The binder covered a surface formed by an exposed strand, its flanking loops and neighboring helices on a phosphatase-like protein from Hyphomicrobiales. All structures were computed, and every change in binding reflects a prediction for the modelled interface rather than a measurement.

Target sequence: MTETPFLRPVRLPQGIAGELWLGPMPGRRRPFDDDMDDLRARKITRIVSLTSLAEIEEKAPSYAIALGGEINIAIVRFPIADFGIPADEVALFALADEAAQHLSGGGNVFVHCAAGIGRTGTFAICILRALGLKTVEAAALVASAGSGPETDAQKALVDRFQAPTRPRQPAETSP

Starting minibinder, 67 residues: RAYYARYYRLTDVRRRPGLTARRFVRRDDDDDDDDDDRATIYDIELTGPATDREDAAEFLREVLSRR

This is the structural model for those sequences.
Amino acid sequence: MTETPFLRPVRLPQGIAGELWLGPMPGRRRPFDDDMDDLRARKITRIVSLTSLAEIEEKAPSYAIALGGEINIAIVRFPIADFGIPADEVALFALADEAAQHLSGGGNVFVHCAAGIGRTGTFAICILRALGLKTVEAAALVASAGSGPETDAQKALVDRFQAPTRPRQPAETSP
Amino acid sequence: RAYYARYYRLTDVRRRPGLTARRFVRRDDDDDDDDDDRATIYDIELTGPATDREDAAEFLREVLSRR
Repeated sequence: MTETPFLRPVRLPQGIAGELWLGPMPGRRRPFDDDMDDLRARKITRIVSLTSLAEIEEKAPSYAIALGGEINIAIVRFPIADFGIPADEVALFALADEAAQHLSGGGNVFVHCAAGIGRTGTFAICILRALGLKTVEAAALVASAGSGPETDAQKALVDRFQAPTRPRQPAETSP
Repeated sequence: RAYYARYYRLTDVRRRPGLTARRFVRRDDDDDDDDDDRATIYDIELTGPATDREDAAEFLREVLSRR
């Protein structure tokens, strides 16, 4: 069976309370409202959008229109060029670490790019690395969800992952 | 960026070298419960290459943990 559902779960390490879901941008392949209903049914608390506004306008115009105020889920936008990596990988790694903390706190995260494969899979591997997995394990779990790096640069990026130096505790006040 | 200004109110801008985050809350939300994060867009912009790892992590946690 080769059908790819809109939402694809990533198996997370034992003890993580939240859920990680991957997929294409909402409204790209199905009506935007149907995709949003699926996100609400999974109680998604955060969307991580890895595409530019221009790419959203081109590929899912109904999503671009809905960004005008019809989305009731928090959205974190961090655009990455199609088939690319960010100019500053340190920012991507920090964002992946923050998403891992959101998951650990019970948040449910949906990550998308255009198709939900290359950029999405790259970021998802970084999230799993931030949760303590090695690259080989993280890549295998993300591949089981149907996503993964699509270029040599994306493959190299996930191998370079380094979690930010941890502060002493969440909401820390000083060293 | 200007796109959000028509439909959302810019409520916070935080800047570090190489990284800017903007928080937008929906402009038409006149409900008394304005603390709902669900009507928020966080736009994370790379403005240069030299992001310090510890600073970026602390910055993003602060920005994204707001309620």

Initially, the binder's third strand paired with target Ile75 and Arg77 through the backbones of Thr40, Tyr42 and Ile44. Tyrosines near the binder's N terminus lay against the target around Leu53 and Ala64 to Gly69, while its second helix followed the target helix running from Val90 to Gln101. Each variant was made from the best design so far, called the current lead.

## Variant 1: position 8

Changing binder tyrosine 8 to valine was predicted to be harmful. In the first strand, Tyr8 had hydrogen-bonded to the backbone of target Leu67 and rested against Gly68 and Gly69. Valine lacks that reach and the hydroxyl, a plausible cause, although the variant could not be placed reliably on the target.

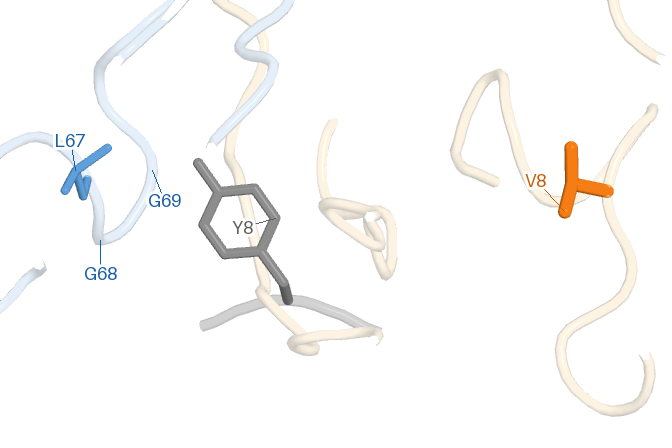
Tyrosine 8 to valine, overlaid on the earlier pose, with the old side chain gray, the new one orange and target Leu67, Gly68 and Gly69 blue. Here and below, any dashes link polar atoms that lie close in one sampled model; the discussion ignores those that don't recur across predictions.

## Variant 2: positions 1 and 64

Together, arginine 1 to tyrosine and leucine 64 to arginine were computed to be strongly unfavorable. Binder Arg1 had only grazed target Leu53, whereas Leu64, in the second helix, had packed against target Val76 and Glu98. A positive charge there, beside target Arg46, may have been poorly tolerated, but no dependable pose emerged and neither edit was isolated.

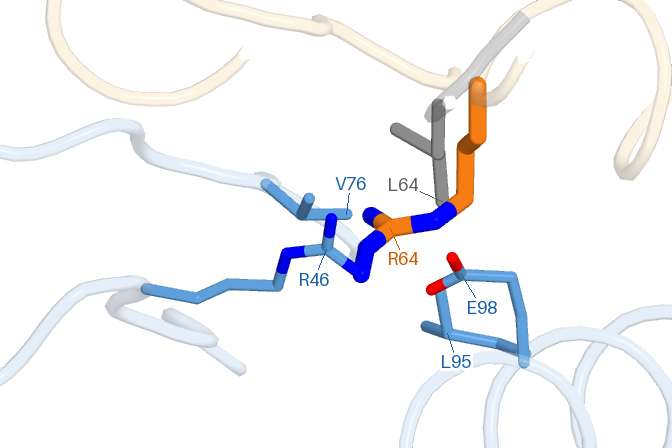
Leucine 64 to arginine, with target Arg46, Val76, Leu95 and Glu98.

## Variant 3: position 40

Threonine 40 to isoleucine gave a better predicted binder and became the current lead. This third-strand position kept its backbone bond to target Ile75. Elsewhere, binder Arg53 gained a salt bridge to target Asp97 and contact with Phe93 and Phe161, while binder Arg38 lost its backbone pairing with target Ile73. Isoleucine suits strands and may have adjusted the binder's seating, but no new local contact explained the gain.

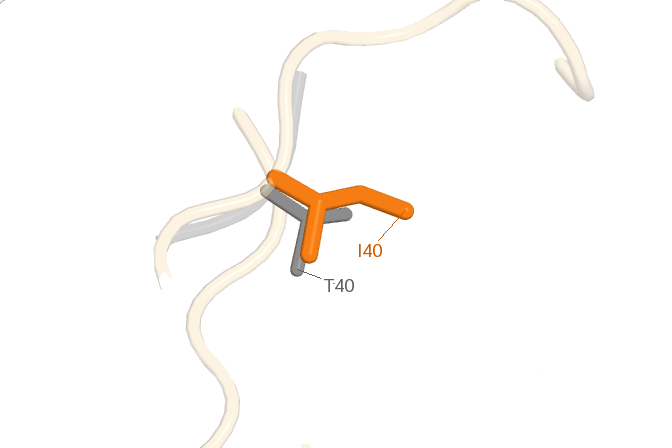
Threonine 40 to isoleucine, with no target residue near enough to draw.

## Variant 4: positions 8 and 26

The variant combining tyrosine 8 to isoleucine with arginine 26 to threonine was expected to be a much weaker binder. Tyr8 had touched target Gly68, and Arg26, in the binder's second strand, had hydrogen-bonded to the backbone of target Gly69. Neither replacement held a lasting contact, and the pose changed. The shorter side chains probably could not reach this edge of the site, though their separate effects were unresolved.

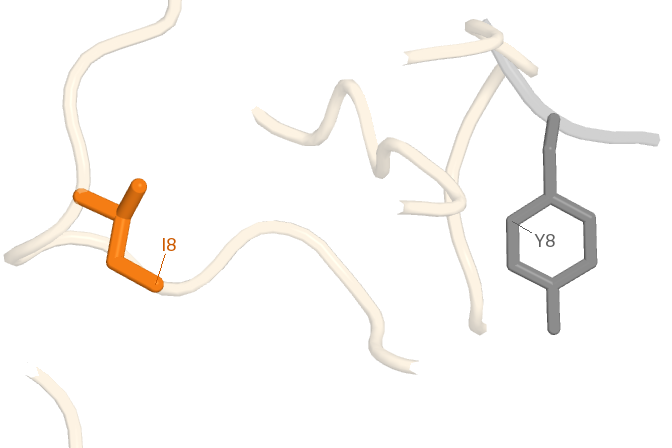
Tyrosine 8 to isoleucine, with the old binder overlaid on the new pose and no target residue within drawing range.

## Variant 5: position 52

Aspartate 52 to leucine was predicted to be very harmful. Asp52, in the loop before the binder's second helix, had only brushed target Val90, and the variant's placement was uncertain, so contacts did not explain the loss. Aspartate often stabilizes the start of a helix and may have done so here.

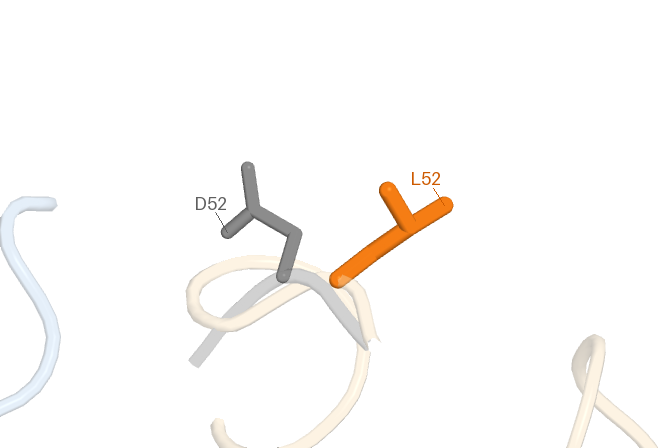
Aspartate 52 to leucine, with no target residue close enough to show.

## Variant 6: positions 44 and 53

Isoleucine 44 to serine with arginine 53 to valine produced a far poorer predicted binder. Binder Ile44 had packed against target Phe78, while Arg53 had lain along target Phe93, Ala94 and Phe161 and paired its charge with Asp97. No reliable pose was found. Losing either the strand's hydrophobic contact or the helix's salt bridge and packing could have been responsible.

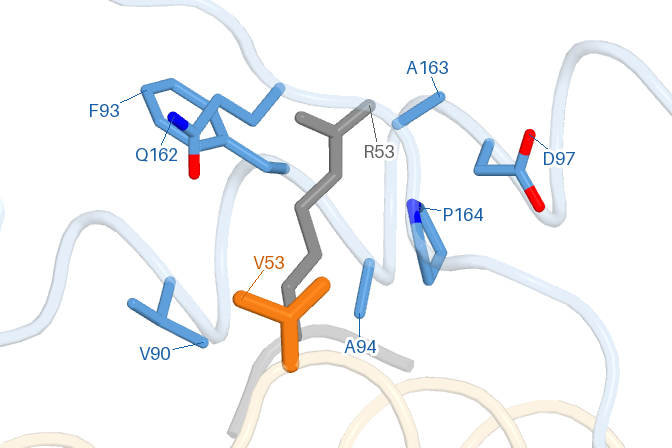
Arginine 53 to valine, with target residues including Phe93, Ala94, Asp97 and Gln162.

## Variant 7: position 46

Leucine 46 to histidine was predicted to be harmless, but brought no gain and was not retained. Like leucine, histidine at this third-strand position touched target Phe78 and Asp88, and it also reached Pro86 and Ala91. This partly polar patch apparently accepted a polar ring without rewarding the extra contact.

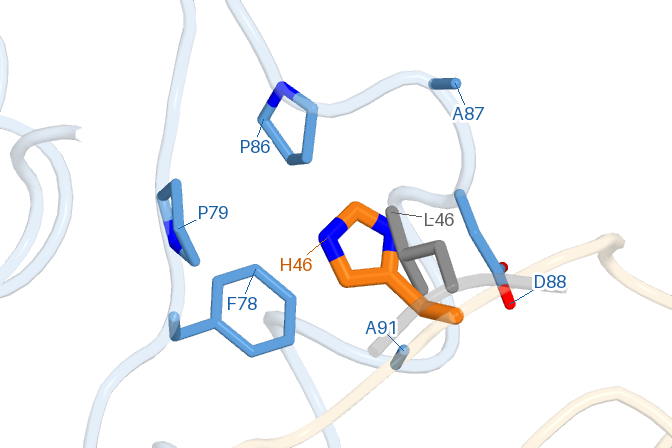
Leucine 46 to histidine, with target residues including Phe78, Pro86, Asp88 and Ala91.

## Variant 8: position 42

Tyrosine 42 to isoleucine was computed to be unfavorable. The binder's backbone still paired with target Ile75 and Arg77, but side-chain packing against Val76 disappeared, as did the salt bridge from binder Arg53 to target Asp97. The aromatic ring probably covered Val76 in a way the shorter isoleucine could not.

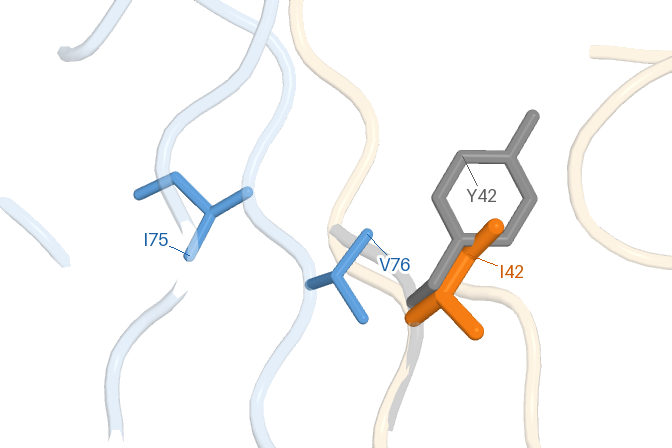
Tyrosine 42 to isoleucine, beside target Ile75 and Val76.

## Variant 9: position 40

Isoleucine 40 to leucine was computed to be neutral, and the current lead kept isoleucine. Leucine preserved the backbone bond to target Ile75 and added contact with Ala74. Either aliphatic side chain seemed adequate, suggesting that the exact branching mattered little.

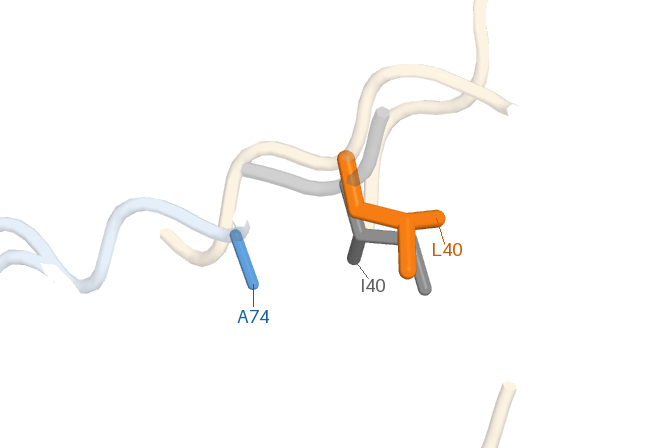
Isoleucine 40 to leucine, beside target Ala74.

## Variant 10: position 57

Alanine 57 to arginine was predicted to be helpful and was carried forward. From the binder's second helix, alanine had reached only target Ala94. Arginine kept that contact, extended along Asp97 and Glu98, and hydrogen-bonded to Gln101, which binder Arg61 no longer touched. A long, positive side chain plausibly suited this acidic face of the target helix, although it formed no salt bridge.

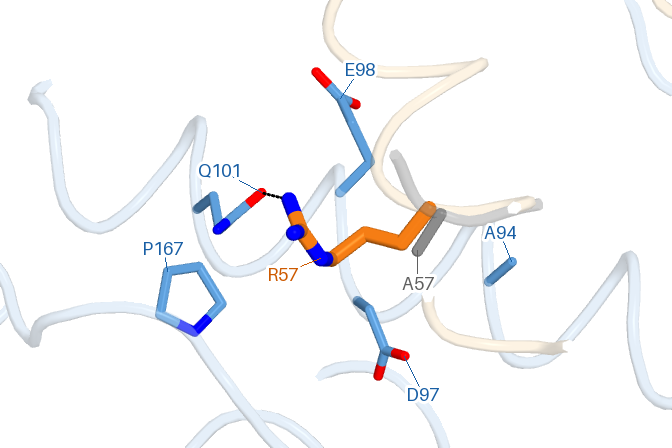
Alanine 57 to arginine, with target Ala94, Asp97, Glu98, Gln101 and Pro167.

## Variant 11: position 44

With isoleucine 44 changed to valine, the design was expected to be a much weaker binder. Valine retained both the backbone bond to target Arg77 and contact with Phe78, so the local contacts did not explain so large a drop. Binder Leu46, Arg53 and Arg57 lost contact with target Asp88, Ala94 and Glu98, respectively, hinting that the smaller side chain disturbed packing more widely.

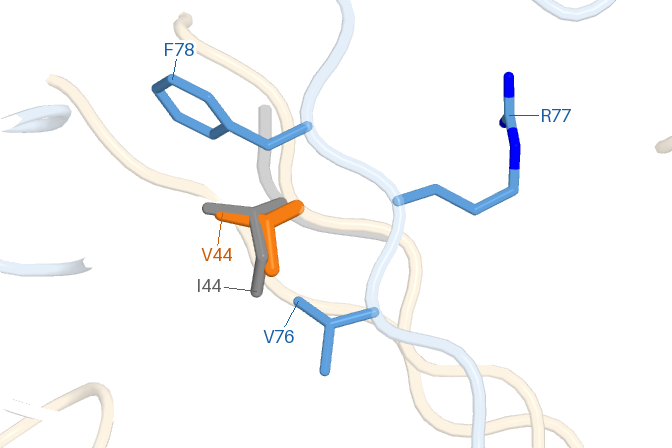
Isoleucine 44 to valine, with target Val76, Arg77 and Phe78.

## Variant 12: positions 39 and 51

Alanine 39 to serine together with threonine 51 to lysine was computed to be favorable, and both edits entered the current lead. In the binder's third strand, Ala39 had scarcely met target Ile71 and Asn72, whereas serine hydrogen-bonded to their backbones and to the Asn72 side chain. Binder loop position 51 had no persistent contact before or after. A hydroxyl satisfying the target loop's polar groups offered the more visible explanation, but neither edit was tested alone.

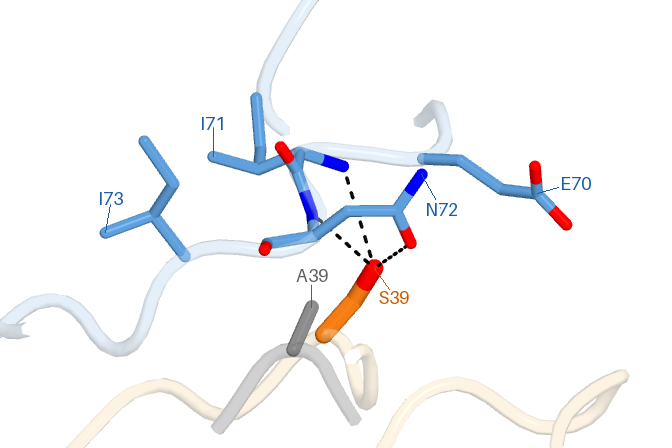
Alanine 39 to serine, with target Glu70, Ile71, Asn72 and Ile73.

## Variant 13: positions 54 and 56

Glutamate 54 to arginine plus alanine 56 to leucine, both in the second helix, yielded a much poorer predicted binder. Position 54 stayed without stable target contact. Leu56 packed against target Val90, Ala91 and Ala94, where alanine had only skimmed Ala94, while binder Ala50 lost contact with Val90. Crowding or the charge reversal could have caused the decline.

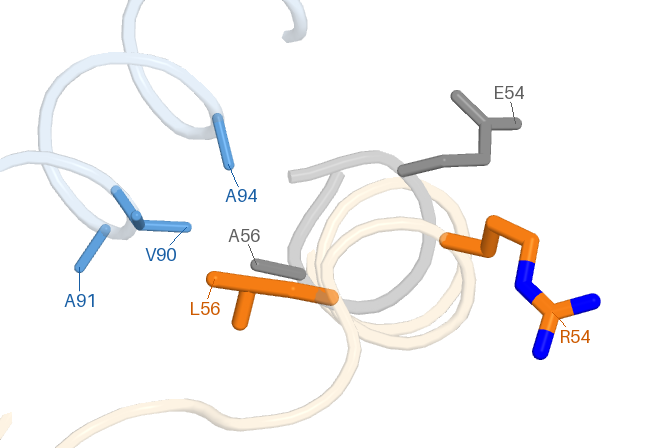
Alanine 56 to leucine and glutamate 54 to arginine, with target Val90, Ala91 and Ala94.

## Variant 14: positions 42 and 46

Combining tyrosine 42 to isoleucine with leucine 46 to arginine was predicted to be harmful. Binder Arg46 kept contact with target Phe78, reached Pro86 and Ala91, and hydrogen-bonded to the Pro79 backbone. Binder position 42 again lost its packing on target Val76. As that edit had been unfavorable alone in variant 8, it was the likelier cause, and the arginine's new contacts did not rescue it.

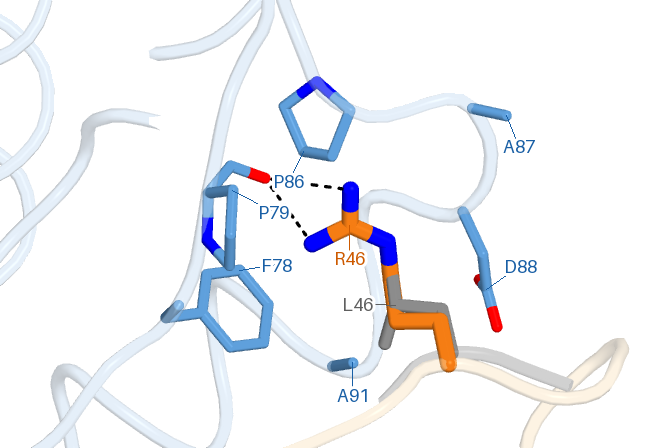
Leucine 46 to arginine, with target residues including Phe78, Pro79, Pro86 and Ala91.

## Variant 15: position 37

Aspartate 37 to glycine was predicted to be harmless and left the current lead in place. Both residues made only glancing contact with target Asn72, so the side chain at this binder loop position probably contributed little.

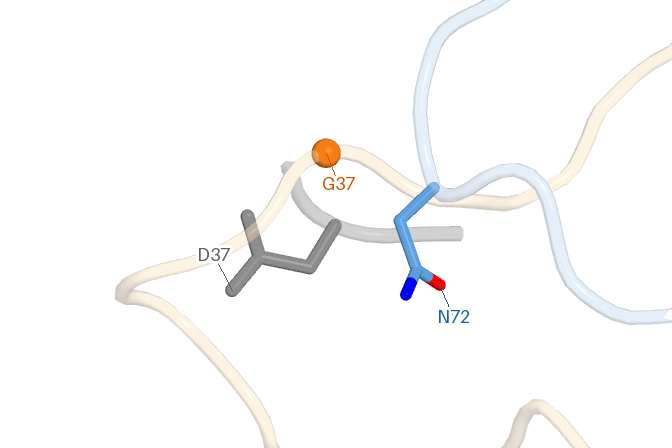
Aspartate 37 to glycine, near target Asn72.

## Variant 16: position 56

Alanine 56 to glutamate was computed to be highly unfavorable. Binder Ala56 had lightly touched target Ala94, and the variant had no trustworthy pose. Glutamate would probably have pushed bulk and charge toward the nonpolar patch that leucine contacted in variant 13, on an already acidic target helix.

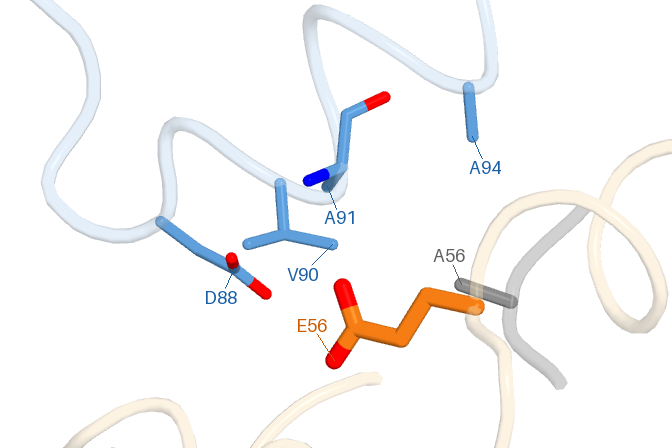
Alanine 56 to glutamate, with target Asp88, Val90, Ala91 and Ala94.

## Variant 17: position 54

On its own, glutamate 54 to arginine was expected to give a far weaker binder. Neither residue engaged the target consistently, so direct contacts offered no explanation, though neighboring binder Arg53 lost its packing on target Ala94. Reversing the charge may have unsettled a binder helix already rich in arginine. This edit could account for the drop in variant 13, leaving the effect of Leu56 unknown.

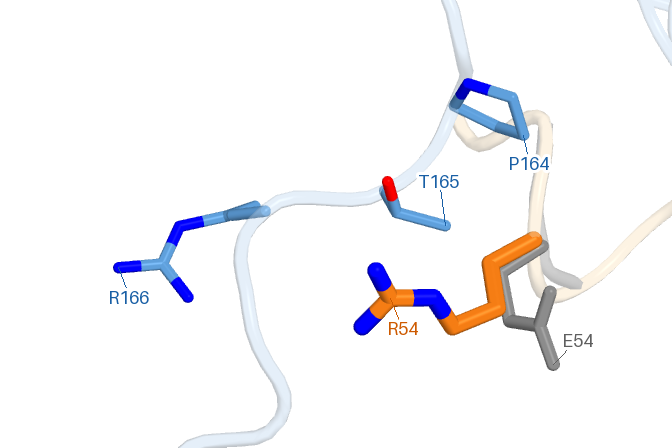
Glutamate 54 to arginine, with target Pro164, Thr165 and Arg166.

## Variant 18: positions 1 and 44

Arginine 1 to tyrosine with isoleucine 44 to phenylalanine was predicted to be severely harmful. Binder Arg1 had no sustained target contact, whereas Ile44 had paired with target Arg77 and packed against Phe78. The variant could not be positioned with confidence. An oversized ring at position 44 would fit that site's sensitivity, but a contribution from Tyr1 was not excluded.

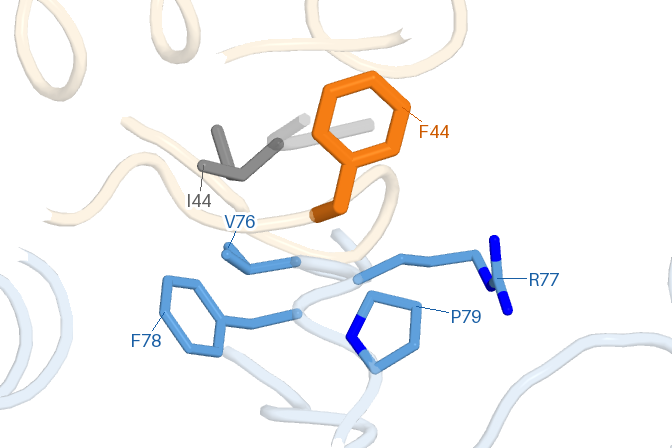
Isoleucine 44 to phenylalanine, overlaid on the earlier pose, with target Val76, Arg77, Phe78 and Pro79.

## The resulting design and the target's preferences

The best design was variant 12, a far better predicted binder than the start, with a confidently modelled interface. It carried threonine 40 to isoleucine, alanine 57 to arginine, alanine 39 to serine and threonine 51 to lysine.

Final sequence: RAYYARYYRLTDVRRRPGLTARRFVRRDDDDDDDDDDRSIIYDIELTGPAKDREDAREFLREVLSRR

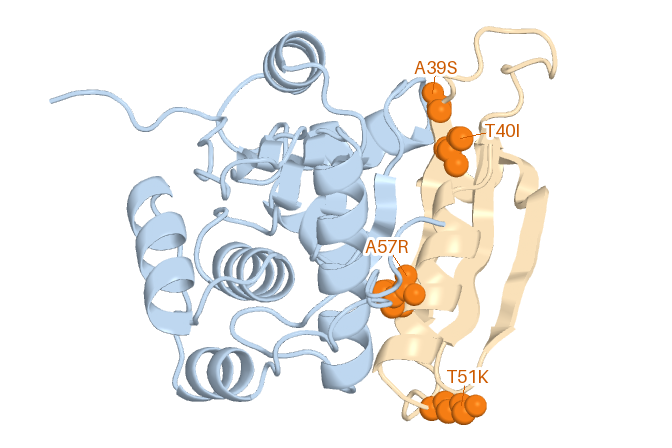
The final complex, with the target pale blue, the binder pale orange and side chains that differ from the start as orange spheres.

The predictions favored a binder strand paired with target Ile75 to Arg77, bearing isoleucine or leucine at 40, tyrosine at 42 over target Val76, and isoleucine at 44 against target Phe78. A small hydrogen-bonding residue at 39 appeared to suit the adjoining target loop, though it was seen only alongside Lys51. On the binder's second helix, they favored arginines at 53 and 57 facing the acidic surface around target Asp97, with Leu60 and Leu64 supplying nonpolar packing. Long side chains capable of hydrogen bonding at binder positions 8 and 26 held the edge near target Gly68 and Gly69.

The predictions argued against shortening binder residues 8, 42 or 44, placing glutamate at 56, or exchanging Asp52 for leucine or Glu54 for arginine, even though those acidic residues hardly met the target. Binder positions 37 and 46 were more permissive, and added contact alone did not guarantee a better predicted binder.